Design review of a nanobody against a Bacillaceae DUF2642 protein

The target was a DUF2642 domain-containing protein from Bacillaceae.

Target sequence: MEKNYPSFIHLIDSYLYETLKQLNQKEVIVQTTKGTVSGYLKKVMPDHIVVYSGGSDFHIRIQQIVWVIPKR

Starting nanobody, numbered sequentially along the chain: QVQLQESGGGLVQAGGSLRLSCAVSGSLSSISILGWYRQAPGKQREFVASISSGGKTVYRDSVKGRFTISRDNAKNTVYLQMNSLKPEDTAVYYCNALDILSPSDLRWRLYWGQGTQVTVSS

Modelled complex:
Amino acid sequence: MEKNYPSFIHLIDSYLYETLKQLNQKEVIVQTTKGTVSGYLKKVMPDHIVVYSGGSDFHIRIQQIVWVIPKR
Amino acid sequence: QVQLQESGGGLVQAGGSLRLSCAVSGSLSSISILGWYRQAPGKQREFVASISSGGKTVYRDSVKGRFTISRDNAKNTVYLQMNSLKPEDTAVYYCNALDILSPSDLRWRLYWGQGTQVTVSS
């Protein structure tokens, strides 16, 4: 969403951040503006998350997240 | 049970505009995310835009400044205003709803519409 300068202050709906914290250390599906990442939610930070998927850590800016759900 | 009905697709010349509508029948929870996705032939479905129940919007980079998502809570409808259309915007556009039934119990449901064709001719 951010074009010129990324915001380091998280602007996501408070629901999304609370959901991310509840899903920490669980398998998730993350829809981003650029694609879907399915994997293990390793870390939730105020400005980004880390998802382990396919042998790699994906560092995803929270403002790029559309939604997150638990993997079933 | 929630159902999504898209409308407003069609054929338009490059540079033109279309407005897509998605009527939501049934009841969504107080926490929900509505959005638009698109799929061109031979390609994977891709995110276009979303709007949360709180009103926050997110856009795919390639559509920022050209497309605007909005919702009318009284009519239970989400819109996608598409301006300055390009041939690469040609796709079937799908409405989508993520309904958060219980955040504390991690209960949710994901709904999809049937899609509406948008064709942008050069």

All complex structures here were predicted, and the effects on binding were judged from those models rather than measured.

The first mutant, L106->M in the binder's CDR3, was predicted to be neutral. Neither it nor the starting design could be placed reliably on the target, so there were no contacts to compare for this exchange of similar hydrophobic side chains. The starting design remained the current lead.

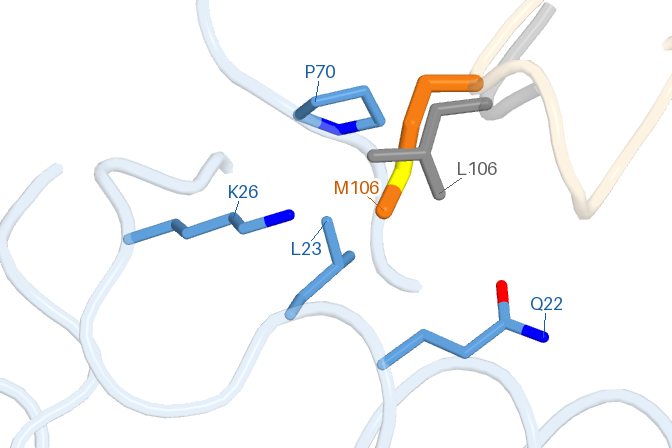
L106->M near target Q22, L23, K26 and P70, with the old side chain in gray, the new one in orange and target residues in blue. In every panel, a dashed line is a polar contact in that particular model; the discussion ignores those that don't recur across predictions.

With Y59->M in CDR2, the modelled interaction stayed about the same. Trading the aromatic ring for a flexible thioether left the binding mode just as uncertain, and the replacement was not kept.

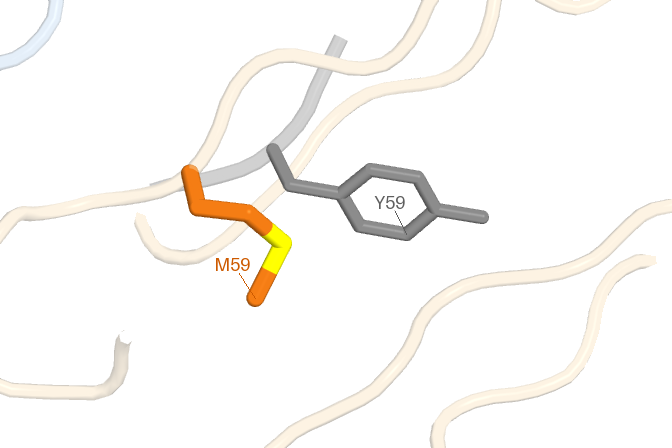
Y59->M, with no target residue close enough to be drawn.

L110->P in CDR3 was predicted to be deleterious and was dropped. Proline restricts the backbone and removes an amide hydrogen, which may have disturbed the loop, but neither model gave dependable contacts against which to check that idea.

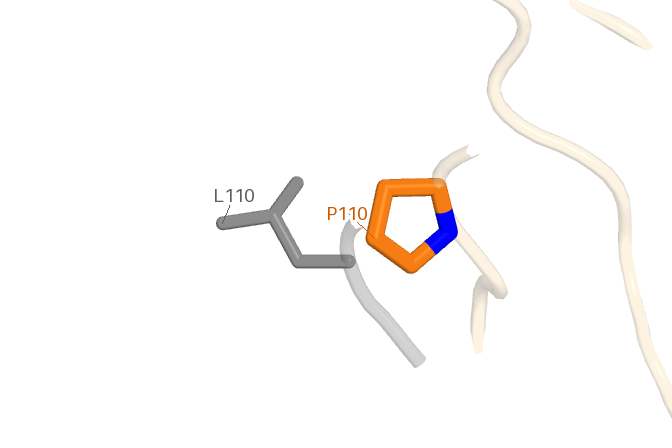
L110->P, which has no target residue near enough to show.

The CDR2 mutant K56->R was expected to be a stronger binder. Where the lysine design had no settled orientation, this one docked with R56 hydrogen bonding to the backbone of target I62 and I65. Both side chains are positive, but arginine's flat guanidinium group can donate hydrogen bonds to several carbonyls at once, which probably helped to anchor the nanobody. This mutant became the current lead.

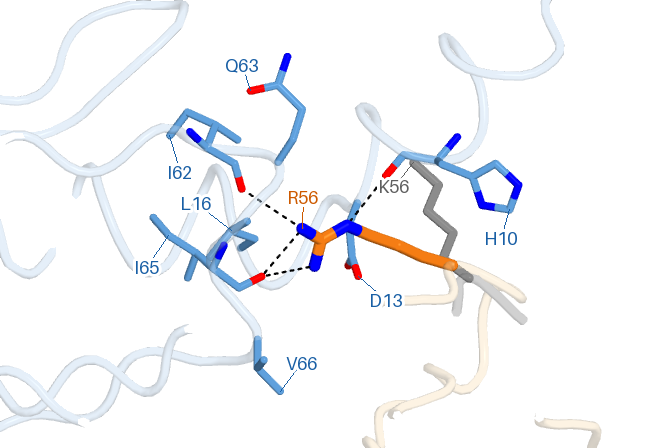
K56->R with target residues including D13, I62, Q63 and I65.

Also in CDR2, S52->I made the modelled interaction weaker. The serine had only grazed target D13, yet with isoleucine the complex no longer had a well-defined arrangement. A bulkier, branched, nonpolar group was probably a poor neighbor for that carboxylate, and S52 was retained.

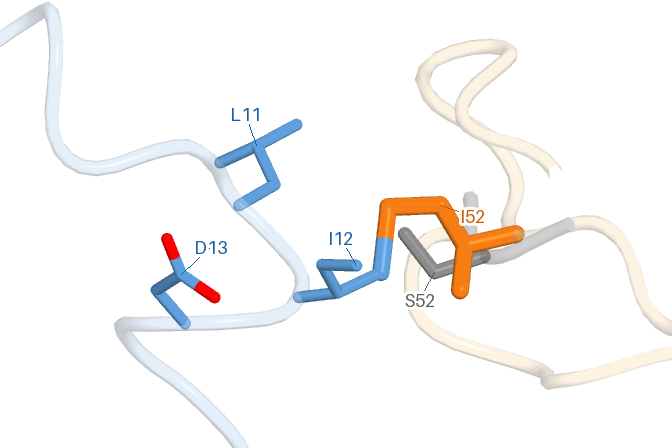
S52->I beside target L11, I12 and D13.

W108->L in CDR3 gave a mutant expected to bind more weakly than the current lead. The tryptophan had rested against target I69 and P70, at the end of a strand, whereas the leucine mutant could not be positioned with any certainty. Leucine is hydrophobic too, so the result suggested a need for the size or shape of the indole ring. The tryptophan stayed.

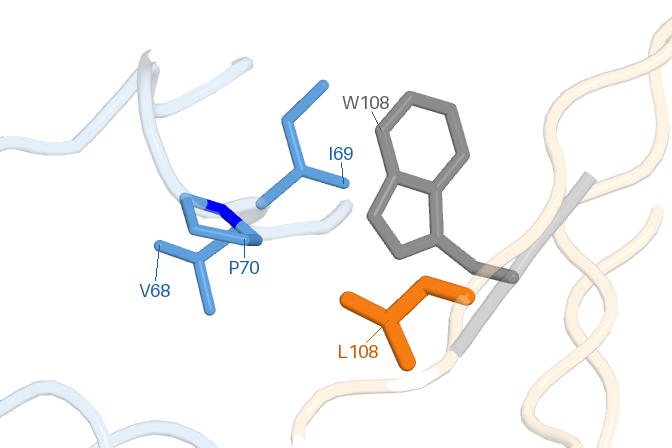
W108->L next to target V68, I69 and P70.

The CDR1 replacement I33->Y was predicted to be beneficial. Isoleucine had contacted Y15 on a target helix, and tyrosine kept that contact while also reaching W67 on a strand. Its ring plausibly suited a surface lined by these aromatic residues. The interface adjusted elsewhere as well: the binder's framework Y37 moved its hydrogen bond from target W67 to Q31, binder V58 came against target V66, and the backbone of binder S104 formed a hydrogen bond to target Q22. The mutant, carrying R56 and Y33, became the current lead.

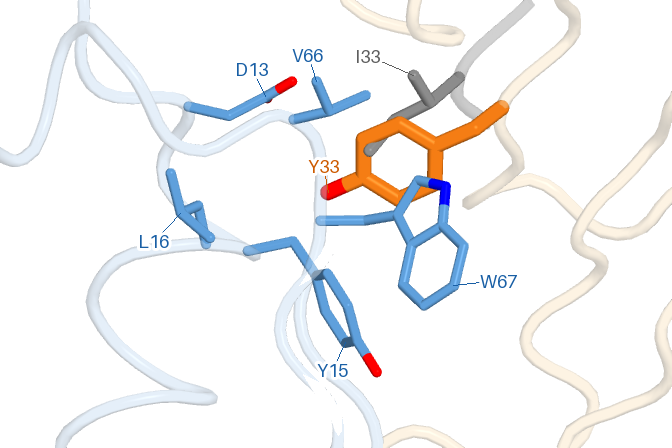
I33->Y among target D13, Y15, L16, V66 and W67.

The modelled interaction got weaker with W108->F in CDR3. In the current lead, W108 lay against target I69, P70 and R72, donated a hydrogen bond to the P70 backbone, and made another through its own backbone to R72. Phenylalanine preserved the nonpolar contacts with I69 and P70 but lost the rest, and binder V58 also left target V66. An aromatic ring alone was apparently not enough, probably because phenylalanine is smaller and lacks the indole NH. It was not carried forward.

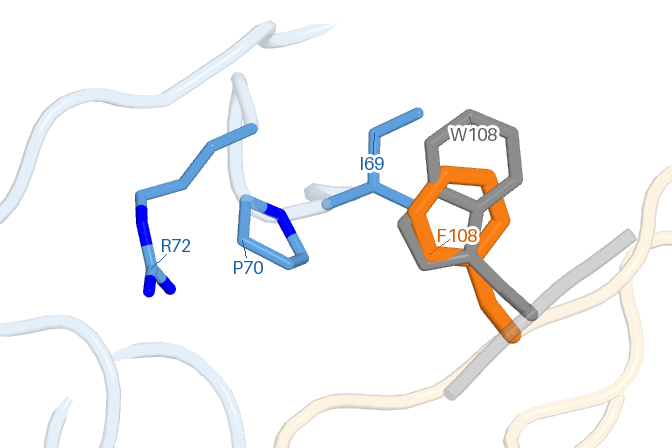
W108->F with target I69, P70 and R72.

Y59->Q in CDR2 was predicted to be deleterious. Both side chains made only marginal contact with target T33, so the direct contacts did not explain the result. Farther away, binder D61 gained a salt bridge to target K34, while binder Y33 and I100 lost contact with target Y15 and binder L106 lost target P70. The polar replacement may have shifted how the nanobody sat, although methionine had been tolerated here in the poorly defined starting complex. Y59 was kept.

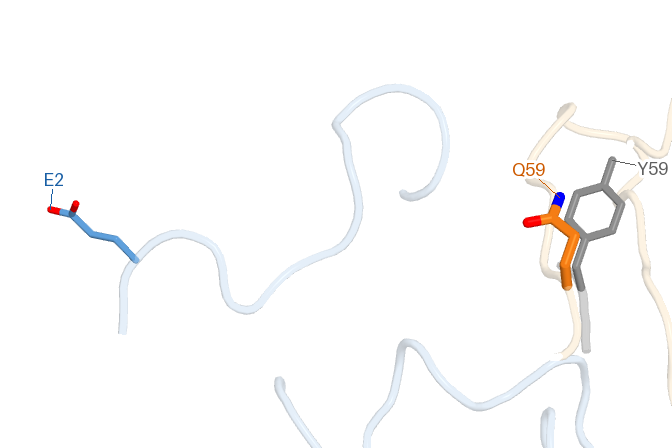
Y59->Q with target E2.

T57->Y, another CDR2 replacement, left the predicted binding essentially unchanged. Neither threonine nor tyrosine engaged the target consistently, so the larger side chain seemed to find nothing useful to reach. The current lead stood.

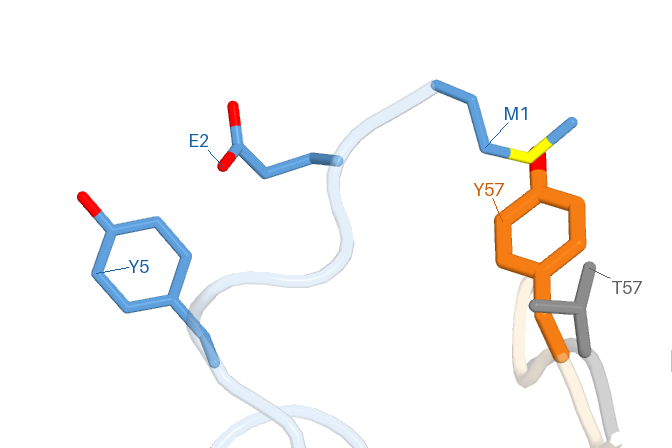
T57->Y with target M1, E2 and Y5.

The reversion R56->K in CDR2 was expected to give a weaker binder. In the current lead, arginine lay against target L11 and hydrogen bonded to the backbone of L11 and I65, whereas lysine merely brushed H10 and L11. A new salt bridge between binder D61 and target K34 did not make up the difference. Since the positive charge was conserved, the comparison pointed to arginine's reach and hydrogen-bonding geometry, and R56 stayed.

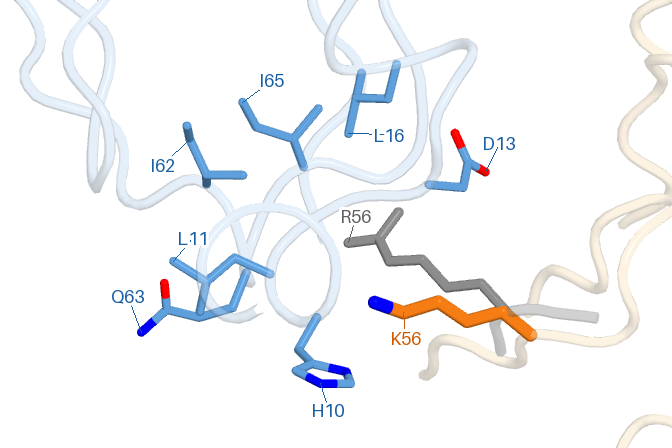
R56->K with target residues including H10, L11, I62 and I65.

At the same position, R56->Y also weakened the modelled interaction and was set aside. Tyrosine settled against target I12 and D13 but did not reproduce arginine's bonds to the target backbone. The Y37 hydrogen bond to target Q31, the V58 contact with target V66 and the S104 backbone bond to target Q22 disappeared too. Together with the lysine result, this suggested that neither bulk nor charge could stand in for the guanidinium group.

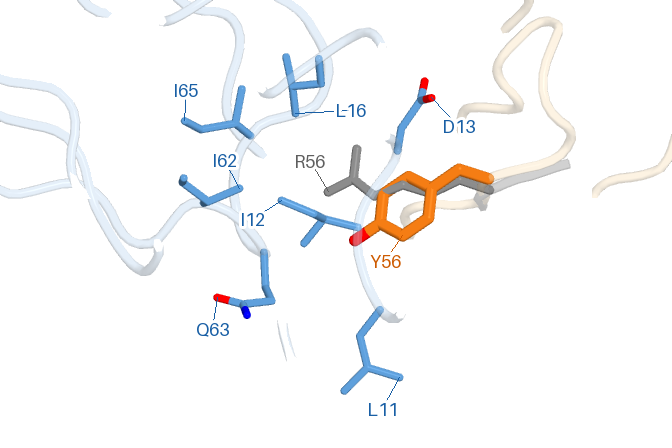
R56->Y with target residues including L11, I12, D13 and I65.

W108->I in CDR3 was predicted to be strongly deleterious. The tryptophan's contacts with target I69, P70 and R72, hydrogen bonds included, gave way to a complex with no trustworthy binding mode. As with leucine, a smaller aliphatic side chain seemed unable to cover this patch or supply the polar link, and branching close to the backbone may have added to the problem. W108 was again retained.

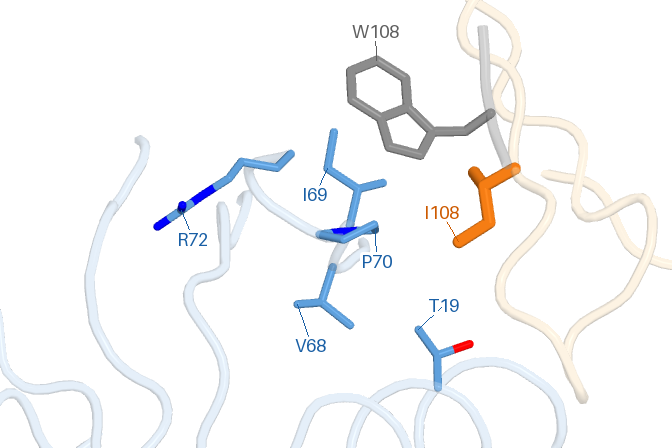
W108->I with target residues including I69, P70 and R72.

With P103->I in CDR3, the modelled interaction got stronger. Proline had only skimmed target Y15 and Q22, while isoleucine fitted against T19, Q22 and L23 along the helix. The projecting hydrocarbon side chain probably covered this partly nonpolar face better, and removing the proline may also have let the loop adjust. The gain came even though binder I100 lost target Y15, and both binder L106 and the S104 backbone lost target Q22. This mutant became the current lead, adding I103 to R56 and Y33.

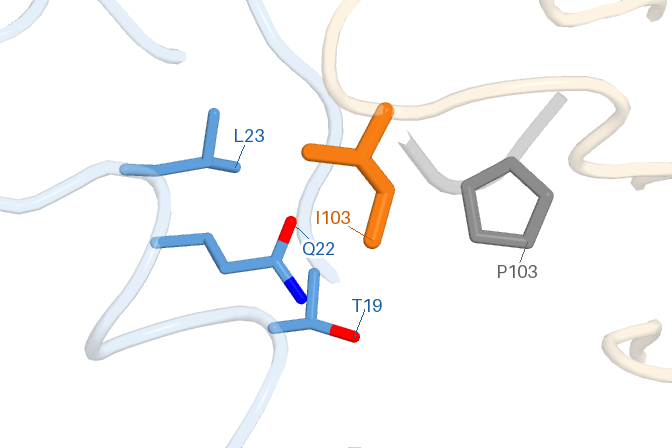
P103->I against target T19, Q22 and L23, with the old binder laid onto the new pose.

The CDR3 charge reversal R109->E was predicted to be beneficial. Arginine and glutamate each made only slight contact with target R72, and no salt bridge appeared, so the contacts alone did not account for the gain. A reasonable inference was that a negative side chain suited the vicinity of R72 better than another positive one. E109 was carried forward in the current lead.

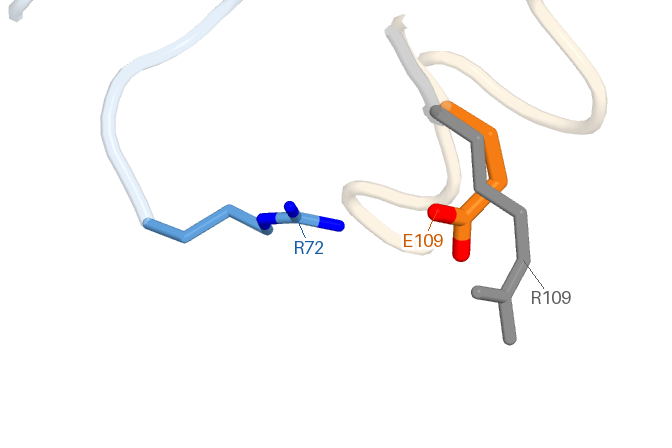
R109->E near target R72.

L110->S in CDR3 made little difference to the predicted binding. Leucine had been at the fringe of target W67, and serine had no persistent partner. Elsewhere, binder V58 gained contact with target V66 while binder Y37 lost contact with target Q31. The leucine side chain thus appeared to contribute little, which fitted the idea that proline had been unfavorable here because of its effect on the backbone. The replacement was not adopted.

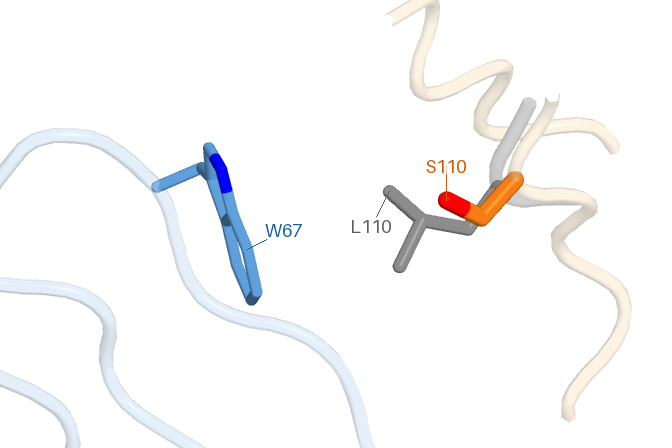
L110->S near target W67.

The CDR1 mutant Y33->M was expected to be a much weaker binder. In the current lead, Y33 lay against target W67, and methionine touched both W67 and Y15, so lost contacts could not explain the large drop. Given that tyrosine had also outperformed isoleucine, a rigid aromatic ring may have complemented W67 in a way that nonaromatic side chains did not. Y33 was kept.

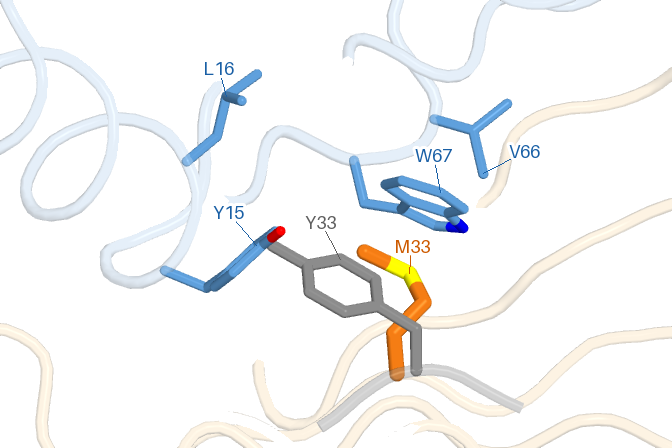
Y33->M among target Y15, L16, V66 and W67.

The best design overall was I33->Y/K56->R/P103->I/R109->E. It was expected to be a far stronger binder than the starting nanobody and, unlike it, had a confidently predicted interface.

Final sequence: QVQLQESGGGLVQAGGSLRLSCAVSGSLSSISYLGWYRQAPGKQREFVASISSGGRTVYRDSVKGRFTISRDNAKNTVYLQMNSLKPEDTAVYYCNALDILSISDLRWELYWGQGTQVTVSS

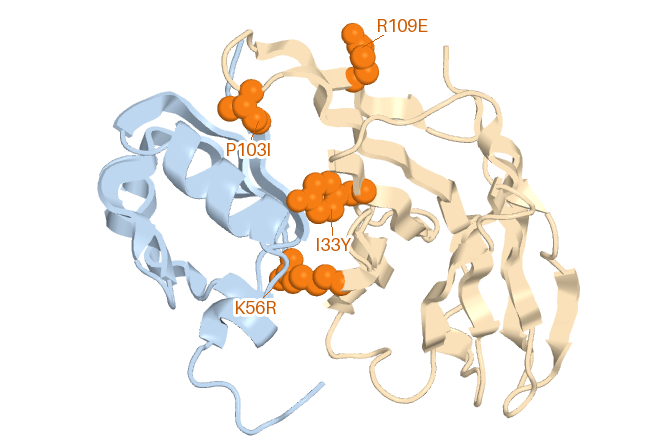
The whole final complex, with the target in pale blue, the binder in pale orange and the side chains that differ from the start as orange spheres.

The predictions favored a binder that covered the target's W67, I69 and P70 strand and the neighboring helix with aromatic and aliphatic side chains, secured by hydrogen bonds to the target backbone. The best-supported choices were tryptophan at binder position 108, against target I69, P70 and R72 and bonded to the P70 backbone; arginine at 56, beside target D13 and bonded to the backbone of I62 and I65; and tyrosine at 33, against target W67. The models also preferred isoleucine to proline at 103, on the helix face of target T19, Q22 and L23, glutamate to arginine at 109, near target R72, and a small polar serine at 52, which hydrogen bonded to target D13 in the final complex.

Other binder residues completed that interface: I31 on target Y15, L98 on W67 and I69, L106 on P70 and R72, and, from the framework, F47 on T33 and V66 and Y37 against Q31 with a hydrogen bond to W67. Their preferences were largely untested. Binder positions 57 and 110 tolerated tyrosine and serine, respectively, with no predicted gain. The predictions argued most strongly against isoleucine at 108 and methionine at 33, and also against leucine or phenylalanine at 108, lysine or tyrosine at 56, isoleucine at 52, glutamine at 59 and proline at 110.